Interviewer: The target is an ArsR family transcriptional regulator from Actinomycetes, possibly a single domain of it: MVEARFDAVIHAPLRLRICGLLRPVDGLDFALLRDSLEVSDATLSKHVKTLTAAGYVTSRKAASTERSDGRRIMWLSLTGPGRLAFDGHVRALREIVGTGS

The starting nanobody is: QVQLQESGGGLVQAGGSLRLSCAASGSISGLVFMGWYRQAPGKQRELLASIGPSGRAFYADSVKDRFTISRDNAKNTVYLQINSLKPEDTAVYYCNSWGLTEDGELKEYWGQGTQVTVSS

A model of the two together, with the target as the first chain:
């Protein structure tokens, strides 16, 4: 477990949801994340860039031979520091709401 | 391209201390996080600590009381102070970093590793 530490970059409503969806997996396709969050490409891209600049989210573009439109798949993952920062933030939220654990 | 070079590993008796160093060179202006992992034989690589450019440090719970990470930005070097060493701390310790490219993407870099061996 990691020390509780509130993180204002993660705490924005959409960025909290982005990190929450990325945390249990090794990565997600940008389009799947966008559709799950019900936001536009532009909105998701803006918040992903904020998380990337903080060092919390990494992206990798991959060519896809299966896509008919020729677009590349963007694969998003939390970095090691991103996982630690998110876990610390969740712990801080638990302390705020009074669960104590 | 970023190169990371670890030093400071070695053989130490239980209860002892070591200070690991990792010097970064190359295209280092975009580095955001530097940190340390370890890997014991037959085990998965474990994140120990990470530190940002402002000096904000994150620790895995398993090591937070015994390990201290620090950063000297003038020397582009990160340190891991390891105290109260136990035989179970025996592992190869790797320096790791994340840096922003000119394209705004993060790239991950690894050092070659330095062996720490703790005898009882």
């Amino acid at each position: 477990m990691v020390e509780a530490r509130f993180d204002a970059v993660i705490h924005a409503p959409l960025r909290l949801r982005i990190c929450g969806l990325l945390r249990p997996v090794d990565g997600l396709d940008f389009a799947l994340l966008r559709d799950s969050l019900e936001v536009s490409d532009a909105t998701l891209s803006k918040h992903v860039k904020t998380l990337t600049a903080a060092g919390y989210v990494t992206s990798r573009k991959a060519a896809s031979t299966e896509r008919s439109d020729g677009r590349r798949i963007m694969w998003l993952s939390l970095t090691g520091p991103g996982r630690l920062a998110f876990d610390g933030h969740v712990r801080a939220l638990r302390e705020i709401v009074g669960t104590g654990s | 391209q970023v190169q990371l070079q670890e030093s400071g590993g070695g053989l130490v008796q239980a209860g002892g201390s070591l200070r690991l160093s990792c010097a970064a060179s190359g295209s280092i202006s975009g580095l955001v996080f530097m940190g340390w992992y370890r890997q014991a034989p037959g085990k998965q690589r474990e994140l120990l600590a990470s530190i940002g450019p402002s000096g904000r440090a994150f620790y895995a719970d398993s090591v937070k009381d015994r390990f201290t990470i620090s950063r000297d930005n003038a020397k582009n070097t990160v340190y891991l102070q390891i105290n109260s060493l136990k035989p179970e701390d025996t592992a190869v310790y790797y320096c790791n970093s994340w840096g922003l490219t000119e394209d705004g993407e993060l790239k991950e870099y690894w050092g070659q590793g330095t062996q720490v061996t703790v005898s009882s």

Designer: Every structure and binding outcome here is a computed prediction, not an assay measurement.

Interviewer: Numbering each chain sequentially, do the nanobody mutations p.Ala57Trp, p.Gly104Tyr and p.Leu106Tyr weaken or strengthen its grip?

Designer: They greatly weaken the predicted grip. In the starting design, our current lead, CDR3's Leu106 rests against target Thr52 and Gly55, while Gly104 in CDR3 and Ala57 in CDR2 graze target Thr52 and Arg5, respectively. The mutant has no reliable placement. Three large rings may crowd the interface, but I can't single one out.

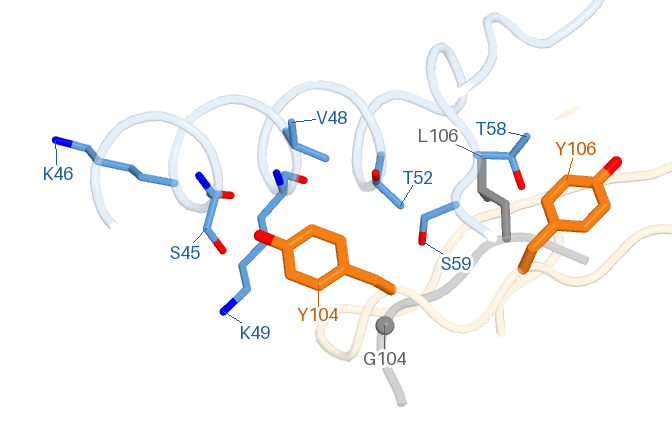
Mutations p.Leu106Tyr and p.Gly104Tyr overlaid on the earlier pose near target Thr52, Thr58 and Ser59, with old side chains gray, new ones orange and target residues blue. These views use one predicted model apiece and draw its polar contacts as dashes; the text goes by what most predictions agree on, which may be fewer bonds.

Interviewer: Is binding better after p.Val32Ala, p.Phe33Trp and p.Leu106Ile?

Designer: No, it's predicted to be far worse, with no dependable pose. In the lead's CDR1, Val32 skims target Ala53 through Gly55, and Phe33 lies against target Gly55, Tyr56 and Pro81. Tryptophan might be too big there, though the other two mutations could matter as much.

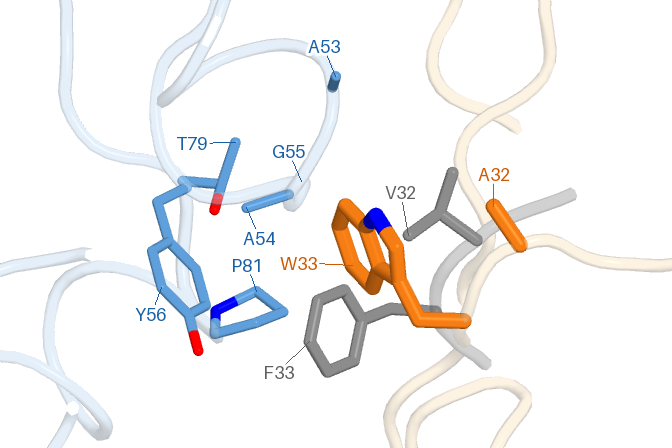
Mutations p.Phe33Trp and p.Val32Ala overlaid on the earlier pose beside target Gly55, Tyr56 and Pro81.

Interviewer: Is binding enhanced by p.Leu106Phe alone?

Designer: No, modelled binding is sharply diminished, and the nanobody's position becomes uncertain. Phenylalanine is hydrophobic like leucine, so I infer that the surface at target Thr52 and Gly55 is selective about shape too.

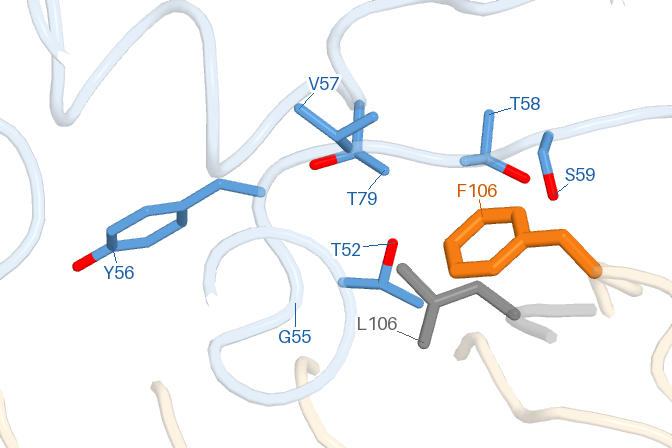
Mutation p.Leu106Phe overlaid on the earlier pose near target Thr52, Gly55 and Thr58.

Interviewer: Does p.Leu106Lys loosen or tighten the hold?

Designer: It loosens the predicted hold severely, leaving no trustworthy pose. Lysine trades leucine's compact branch for a flexible, charged chain, and neither Thr52 nor Gly55 on the target offers an opposite charge. Leucine's close nonpolar fit probably matters.

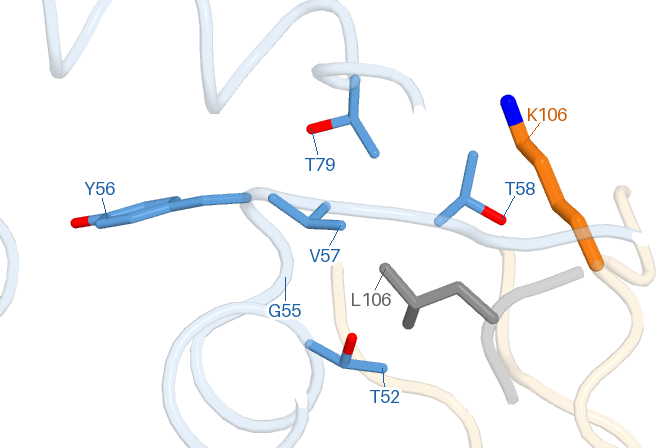
Mutation p.Leu106Lys with target Thr52, Gly55 and Thr58.

Interviewer: Is binding better after p.Ile28Thr and p.Arg56Phe?

Designer: Better, yes, in the prediction, and this becomes the current lead. CDR1 position 28 has no consistent target contact before or after. In CDR2, Arg56 forms a salt bridge with target Asp7 but also presses against the positive target Arg5. Phe56 gives up the bridge and keeps the Arg5 contact. Removing repulsion plausibly helps, and aromatic rings sit well against arginine, though neither mutation is tested alone.

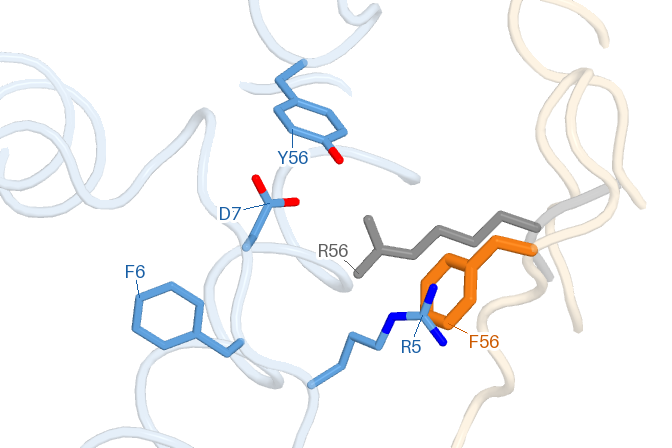
Mutation p.Arg56Phe with target Arg5, Phe6 and Asp7.

Interviewer: Do p.Phe33Leu, p.Phe58Trp and p.Leu106Arg enhance binding?

Designer: No, computed binding falls steeply, and no convincing complex emerges. The lead's Phe58, in CDR2, covers Leu84 and Ala85 on a target helix, so three hydrophobic contacts are altered together. Arginine at 106 may share lysine's difficulty.

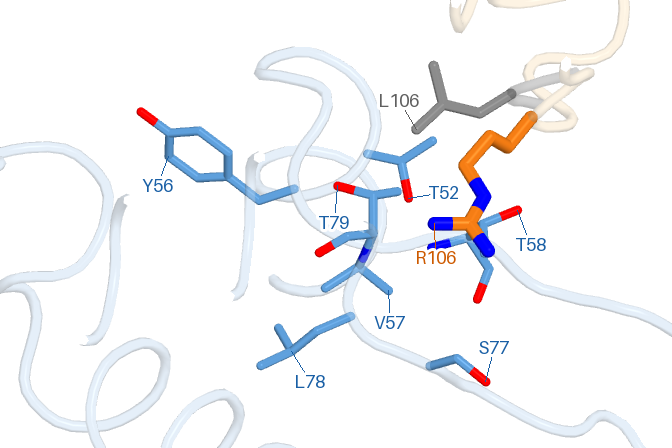
Mutation p.Leu106Arg overlaid on the earlier pose near target Thr52, Thr58 and Thr79.

Interviewer: Which way do p.Phe56Glu and p.Phe58Tyr move the grip?

Designer: Toward a much weaker one, as modelled, without a settled pose. Glutamate could in principle pair with target Arg5, but it removes the ring and brings negative charge near target Asp7. Tyrosine adds a hydroxyl by the nonpolar target Leu84 and Ala85. Either could be responsible.

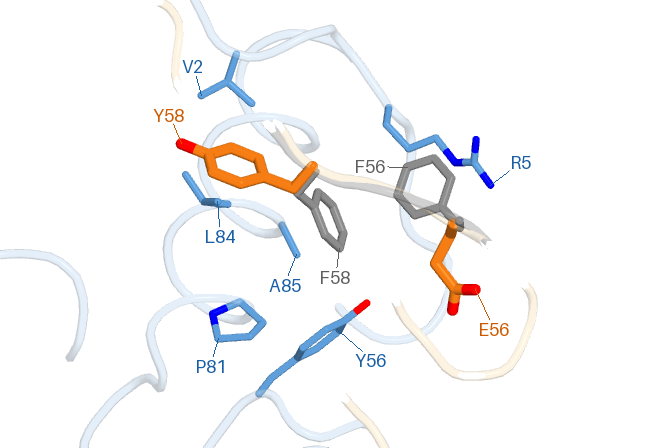
Mutations p.Phe58Tyr and p.Phe56Glu overlaid on the earlier pose near target Arg5, Leu84 and Ala85.

Interviewer: Is binding better with just p.Phe58Ile?

Designer: No, it's expected to be far worse. Ile58 still touches target Leu84 and Ala85, while the nanobody's framework Asp61 loses a hydrogen bond to the backbone of target Met1. That suggests a subtle shift, but the contacts don't fully explain so large a drop.

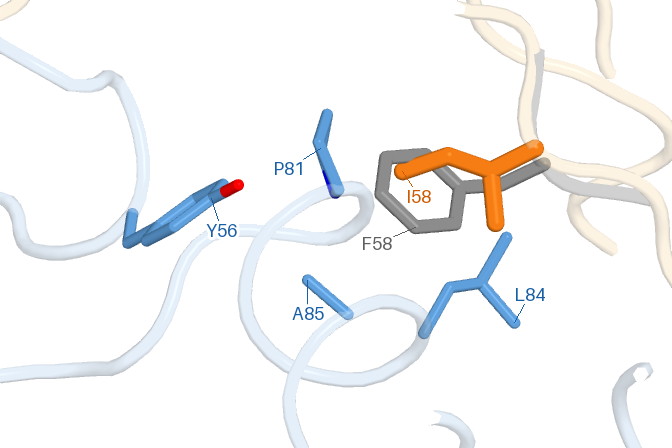
Mutation p.Phe58Ile with target Pro81, Leu84 and Ala85.

Interviewer: Is binding enhanced by p.Ser50Gly, p.Phe56Val and p.Gly104Glu?

Designer: No, it's heavily diminished in the prediction, and the pose is unresolved. Glycine removes the CDR2 side chain that meets target Pro81, valine offers target Arg5 less surface, and glutamate adds charge near target Thr52. Their effects can't be separated.

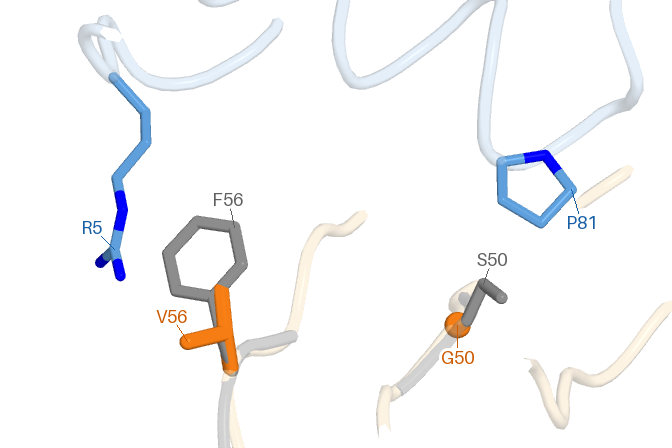
Mutations p.Phe56Val and p.Ser50Gly overlaid on the earlier pose beside target Arg5 and Pro81.

Interviewer: Do p.Phe58Trp, p.Tyr59Trp and p.Leu100Asp weaken or strengthen the grip?

Designer: They're predicted to weaken it greatly, with no credible docking. The lead's Tyr59 only brushes target Val2, whereas its CDR3 Leu100 leans on target Thr52 and Ala53. A charge against that uncharged patch could be costly, as could two adjacent tryptophans in CDR2.

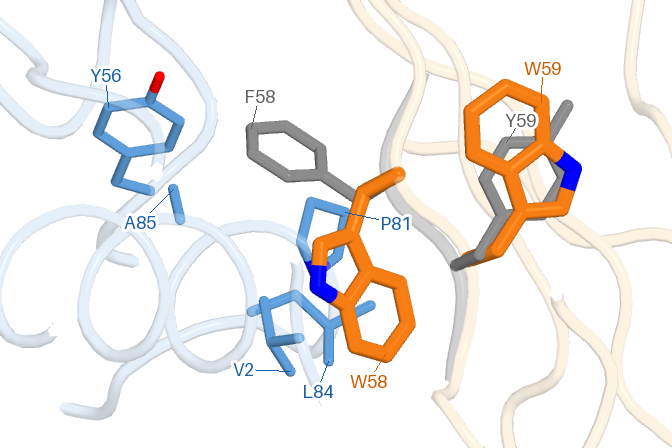
Mutations p.Phe58Trp and p.Tyr59Trp overlaid on the earlier pose near target Val2, Leu84 and Ala85.

Interviewer: Is binding better after p.Phe56Val and p.Leu106Gln?

Designer: No, it's computed to be much worse, and the nanobody sits differently. Val56 leaves target Arg5 for Ala31, Leu32 and Asp35, while Gln106 leaves target Thr52 and Gly55 for Arg23 and Phe86. I read that as the original fit being lost, with the new contacts failing to compensate.

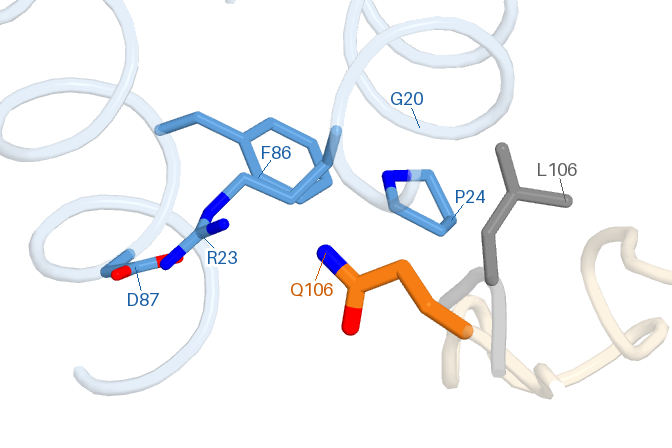
Mutation p.Leu106Gln with target Arg23 and Phe86, the old binder overlaid on the new pose.

Interviewer: Do p.Phe33Tyr and p.Leu100Met enhance binding?

Designer: No, predicted binding is greatly diminished. Met100 keeps leucine's contacts with target Thr52 and Ala53. Tyr33 retains target Tyr56 and Pro81 but loses Gly55. The hydroxyl may fit poorly, or the flexible methionine may pack less well, but such modest contact changes leave the size of the loss unexplained.

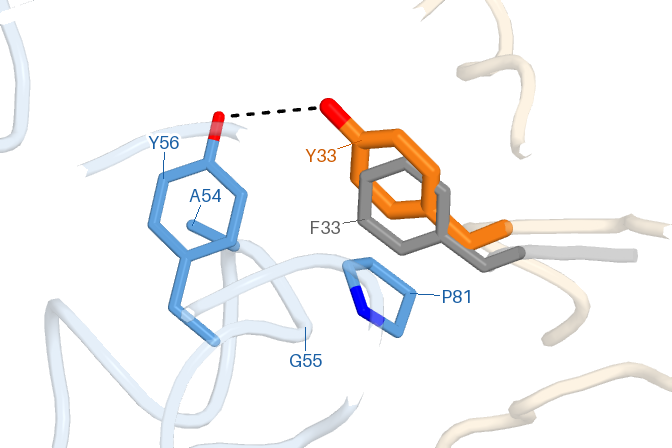
Mutation p.Phe33Tyr with target Gly55, Tyr56 and Pro81.

Interviewer: Does p.Gly52Arg weaken or strengthen the hold?

Designer: It strengthens the predicted hold and joins the current lead. The CDR2 glycine has no lasting target contact. Arginine lies against target Tyr56, hydrogen bonds to it, and bonds to the backbone of target Ala54 too. The nanobody also gains a backbone hydrogen bond from Ala57 to target Arg5, and a contact between Asp61 and target Val2. A long side chain with hydrogen bond donors seems to fill unused space.

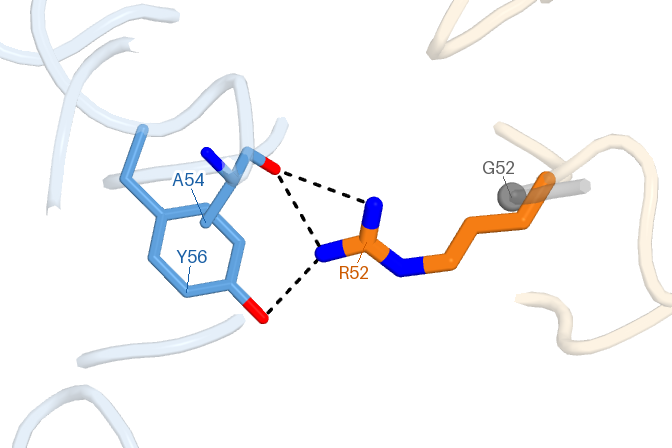
Mutation p.Gly52Arg with target Ala54 and Tyr56.

Interviewer: Is binding better after p.Val32Pro and p.Phe56Tyr?

Designer: No, it's modelled as far worse, with no clear placement. Val32 only grazes target Ala53 and Gly55, but proline could distort CDR1 right beside the nanobody's Phe33. Tyrosine preserves the ring that meets target Arg5, though its hydroxyl can't be ruled out as a cause.

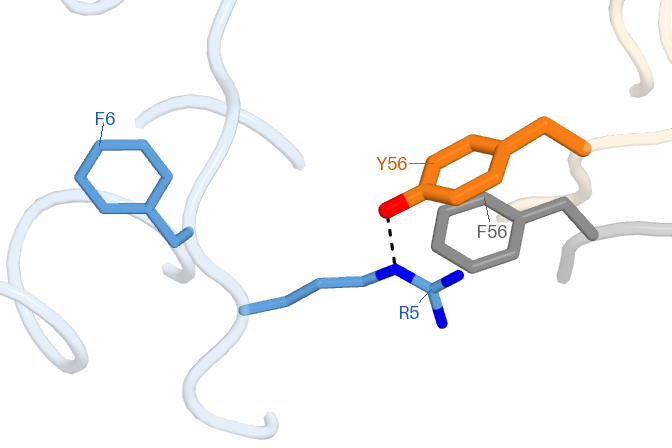
Mutation p.Phe56Tyr with target Arg5 and Phe6.

Interviewer: Is binding enhanced by p.Phe56Ile and p.Leu106Gln?

Designer: No, it's expected to fall sharply, and the pose is unreliable. Leu106 now touches target Thr58 as well as Thr52 and Gly55, and polar glutamine probably replaces it poorly. Isoleucine also removes the flat ring from target Arg5.

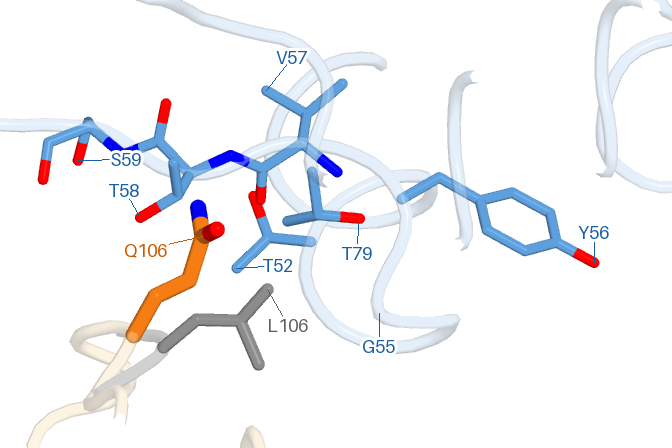
Mutation p.Leu106Gln overlaid on the earlier pose near target Thr52, Gly55 and Thr58.

Interviewer: Do p.Phe33Ile, p.Ser54Asp and p.Phe58Val loosen or tighten the grip?

Designer: They tighten the predicted grip, and all three enter the current lead. Ile33 keeps target Gly55, Tyr56 and Pro81, and Val58 keeps target Leu84 and Ala85. CDR2 position 54 makes no stable target contact either way. The nanobody's Arg52 exchanges its bond to target Ala54 for a salt bridge with target Asp7. Its Val32 gains target Ala54 and its Phe56 gains target Phe6, while Leu100 lets go of target Thr52 and Ala53.

Smaller side chains may let the nanobody reseat itself. But isoleucine alone at 58 fares badly in an earlier lead, so shrinking is no general rule, and the credit belongs to the combination.

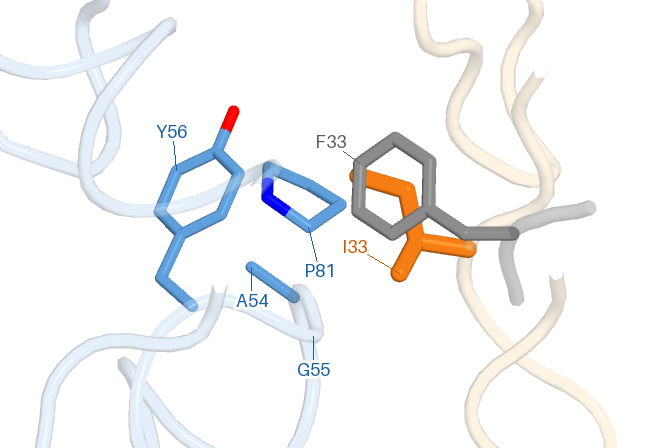
Mutation p.Phe33Ile with target Gly55, Tyr56 and Pro81.

Interviewer: Is binding better after p.Ser50Trp, p.Gly104Leu and p.Leu106Tyr?

Designer: No, it's predicted to be much worse, despite new contacts. Trp50 adds target Tyr56 and Ala85 to serine's Pro81 contact, and Leu104 skims target Ser59 instead of Thr52. Tyr106 keeps leucine's packing partners and hydrogen bonds to the backbone of target Thr52, but the bond from its own backbone to target Thr58 is gone.

Elsewhere, the nanobody's Val32 shifts from target Ala54 to Gly55, and Val58 and Asp61 gain contacts with target Val2 and Glu3. Meanwhile its Ile33 loses target Tyr56 and its Leu47 loses target Gly80. The added bulk may displace better-fitting contacts.

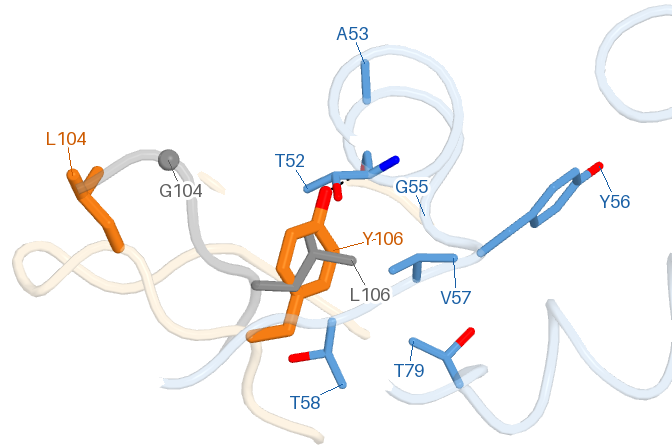
Mutations p.Leu106Tyr and p.Gly104Leu with target Thr52, Gly55 and Thr58.

Interviewer: Do p.Arg52Tyr, p.Ala57Gln and p.Trp98Leu enhance binding?

Designer: No, computed binding is severely diminished, with no well-defined pose. Tyrosine can't reproduce Arg52's salt bridge to target Asp7. Leucine is much smaller than CDR3's Trp98, which spans target Thr58, Thr79 and Pro81. Ala57 bonds to target Arg5 through its backbone, so glutamine's effect is harder to judge, and none is isolated.

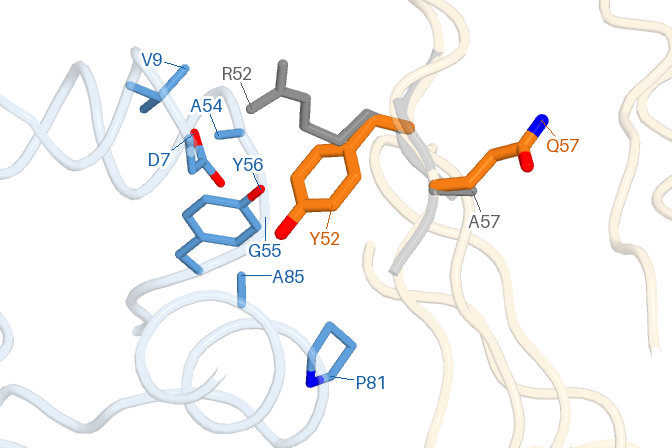
Mutations p.Arg52Tyr and p.Ala57Gln overlaid on the earlier pose near target Asp7 and Tyr56.

Interviewer: Which design comes out best overall?

Designer: The one carrying p.Ile28Thr, p.Phe33Ile, p.Gly52Arg, p.Ser54Asp, p.Arg56Phe and p.Phe58Val. It is predicted to bind far better than the start, with a confidently modelled interface: QVQLQESGGGLVQAGGSLRLSCAASGSTSGLVIMGWYRQAPGKQRELLASIRPDGFAVYADSVKDRFTISRDNAKNTVYLQINSLKPEDTAVYYCNSWGLTEDGELKEYWGQGTQVTVSS

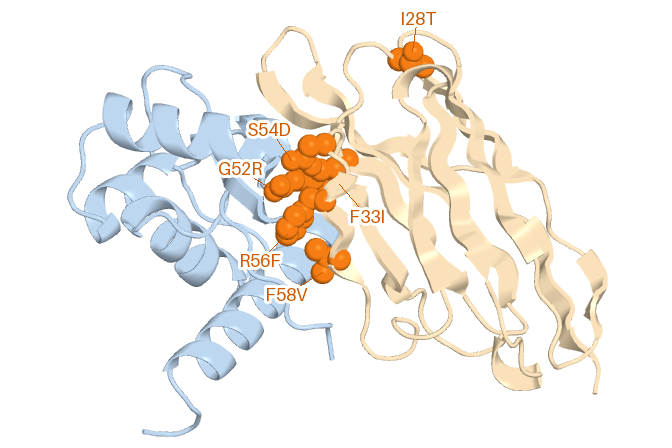
The whole final complex, target pale blue and nanobody pale orange, with side chains that differ from the start as orange spheres.

Interviewer: What does this target want from a binder?

Designer: The predictions favor closely fitted, mostly hydrophobic packing. The nanobody's Ile33, Leu47, Ser50 and Trp98 gather around target Pro81, with Val58 on target Leu84 and Ala85. Isoleucine at 33 and valine at 58 are supported only together, alongside Asp54. Leu106 lies on target Thr52, Gly55 and Thr58, and every mutant replacing it fares far worse.

They also favor arginine at nanobody position 52, reaching target Tyr56 and Asp7, and phenylalanine at 56, against target Arg5, Phe6 and Asp7. The nanobody's Ala57, Tyr59 and Asp61 hold the target's N-terminal stretch through backbone hydrogen bonds, and Asp61 forms a salt bridge with target Arg91.

They disfavor a ring or a charge in place of Leu106 and, less certainly because those mutations come in groups, extra bulk at nanobody positions 33, 50 and 58 or a positive charge at 56, facing target Arg5.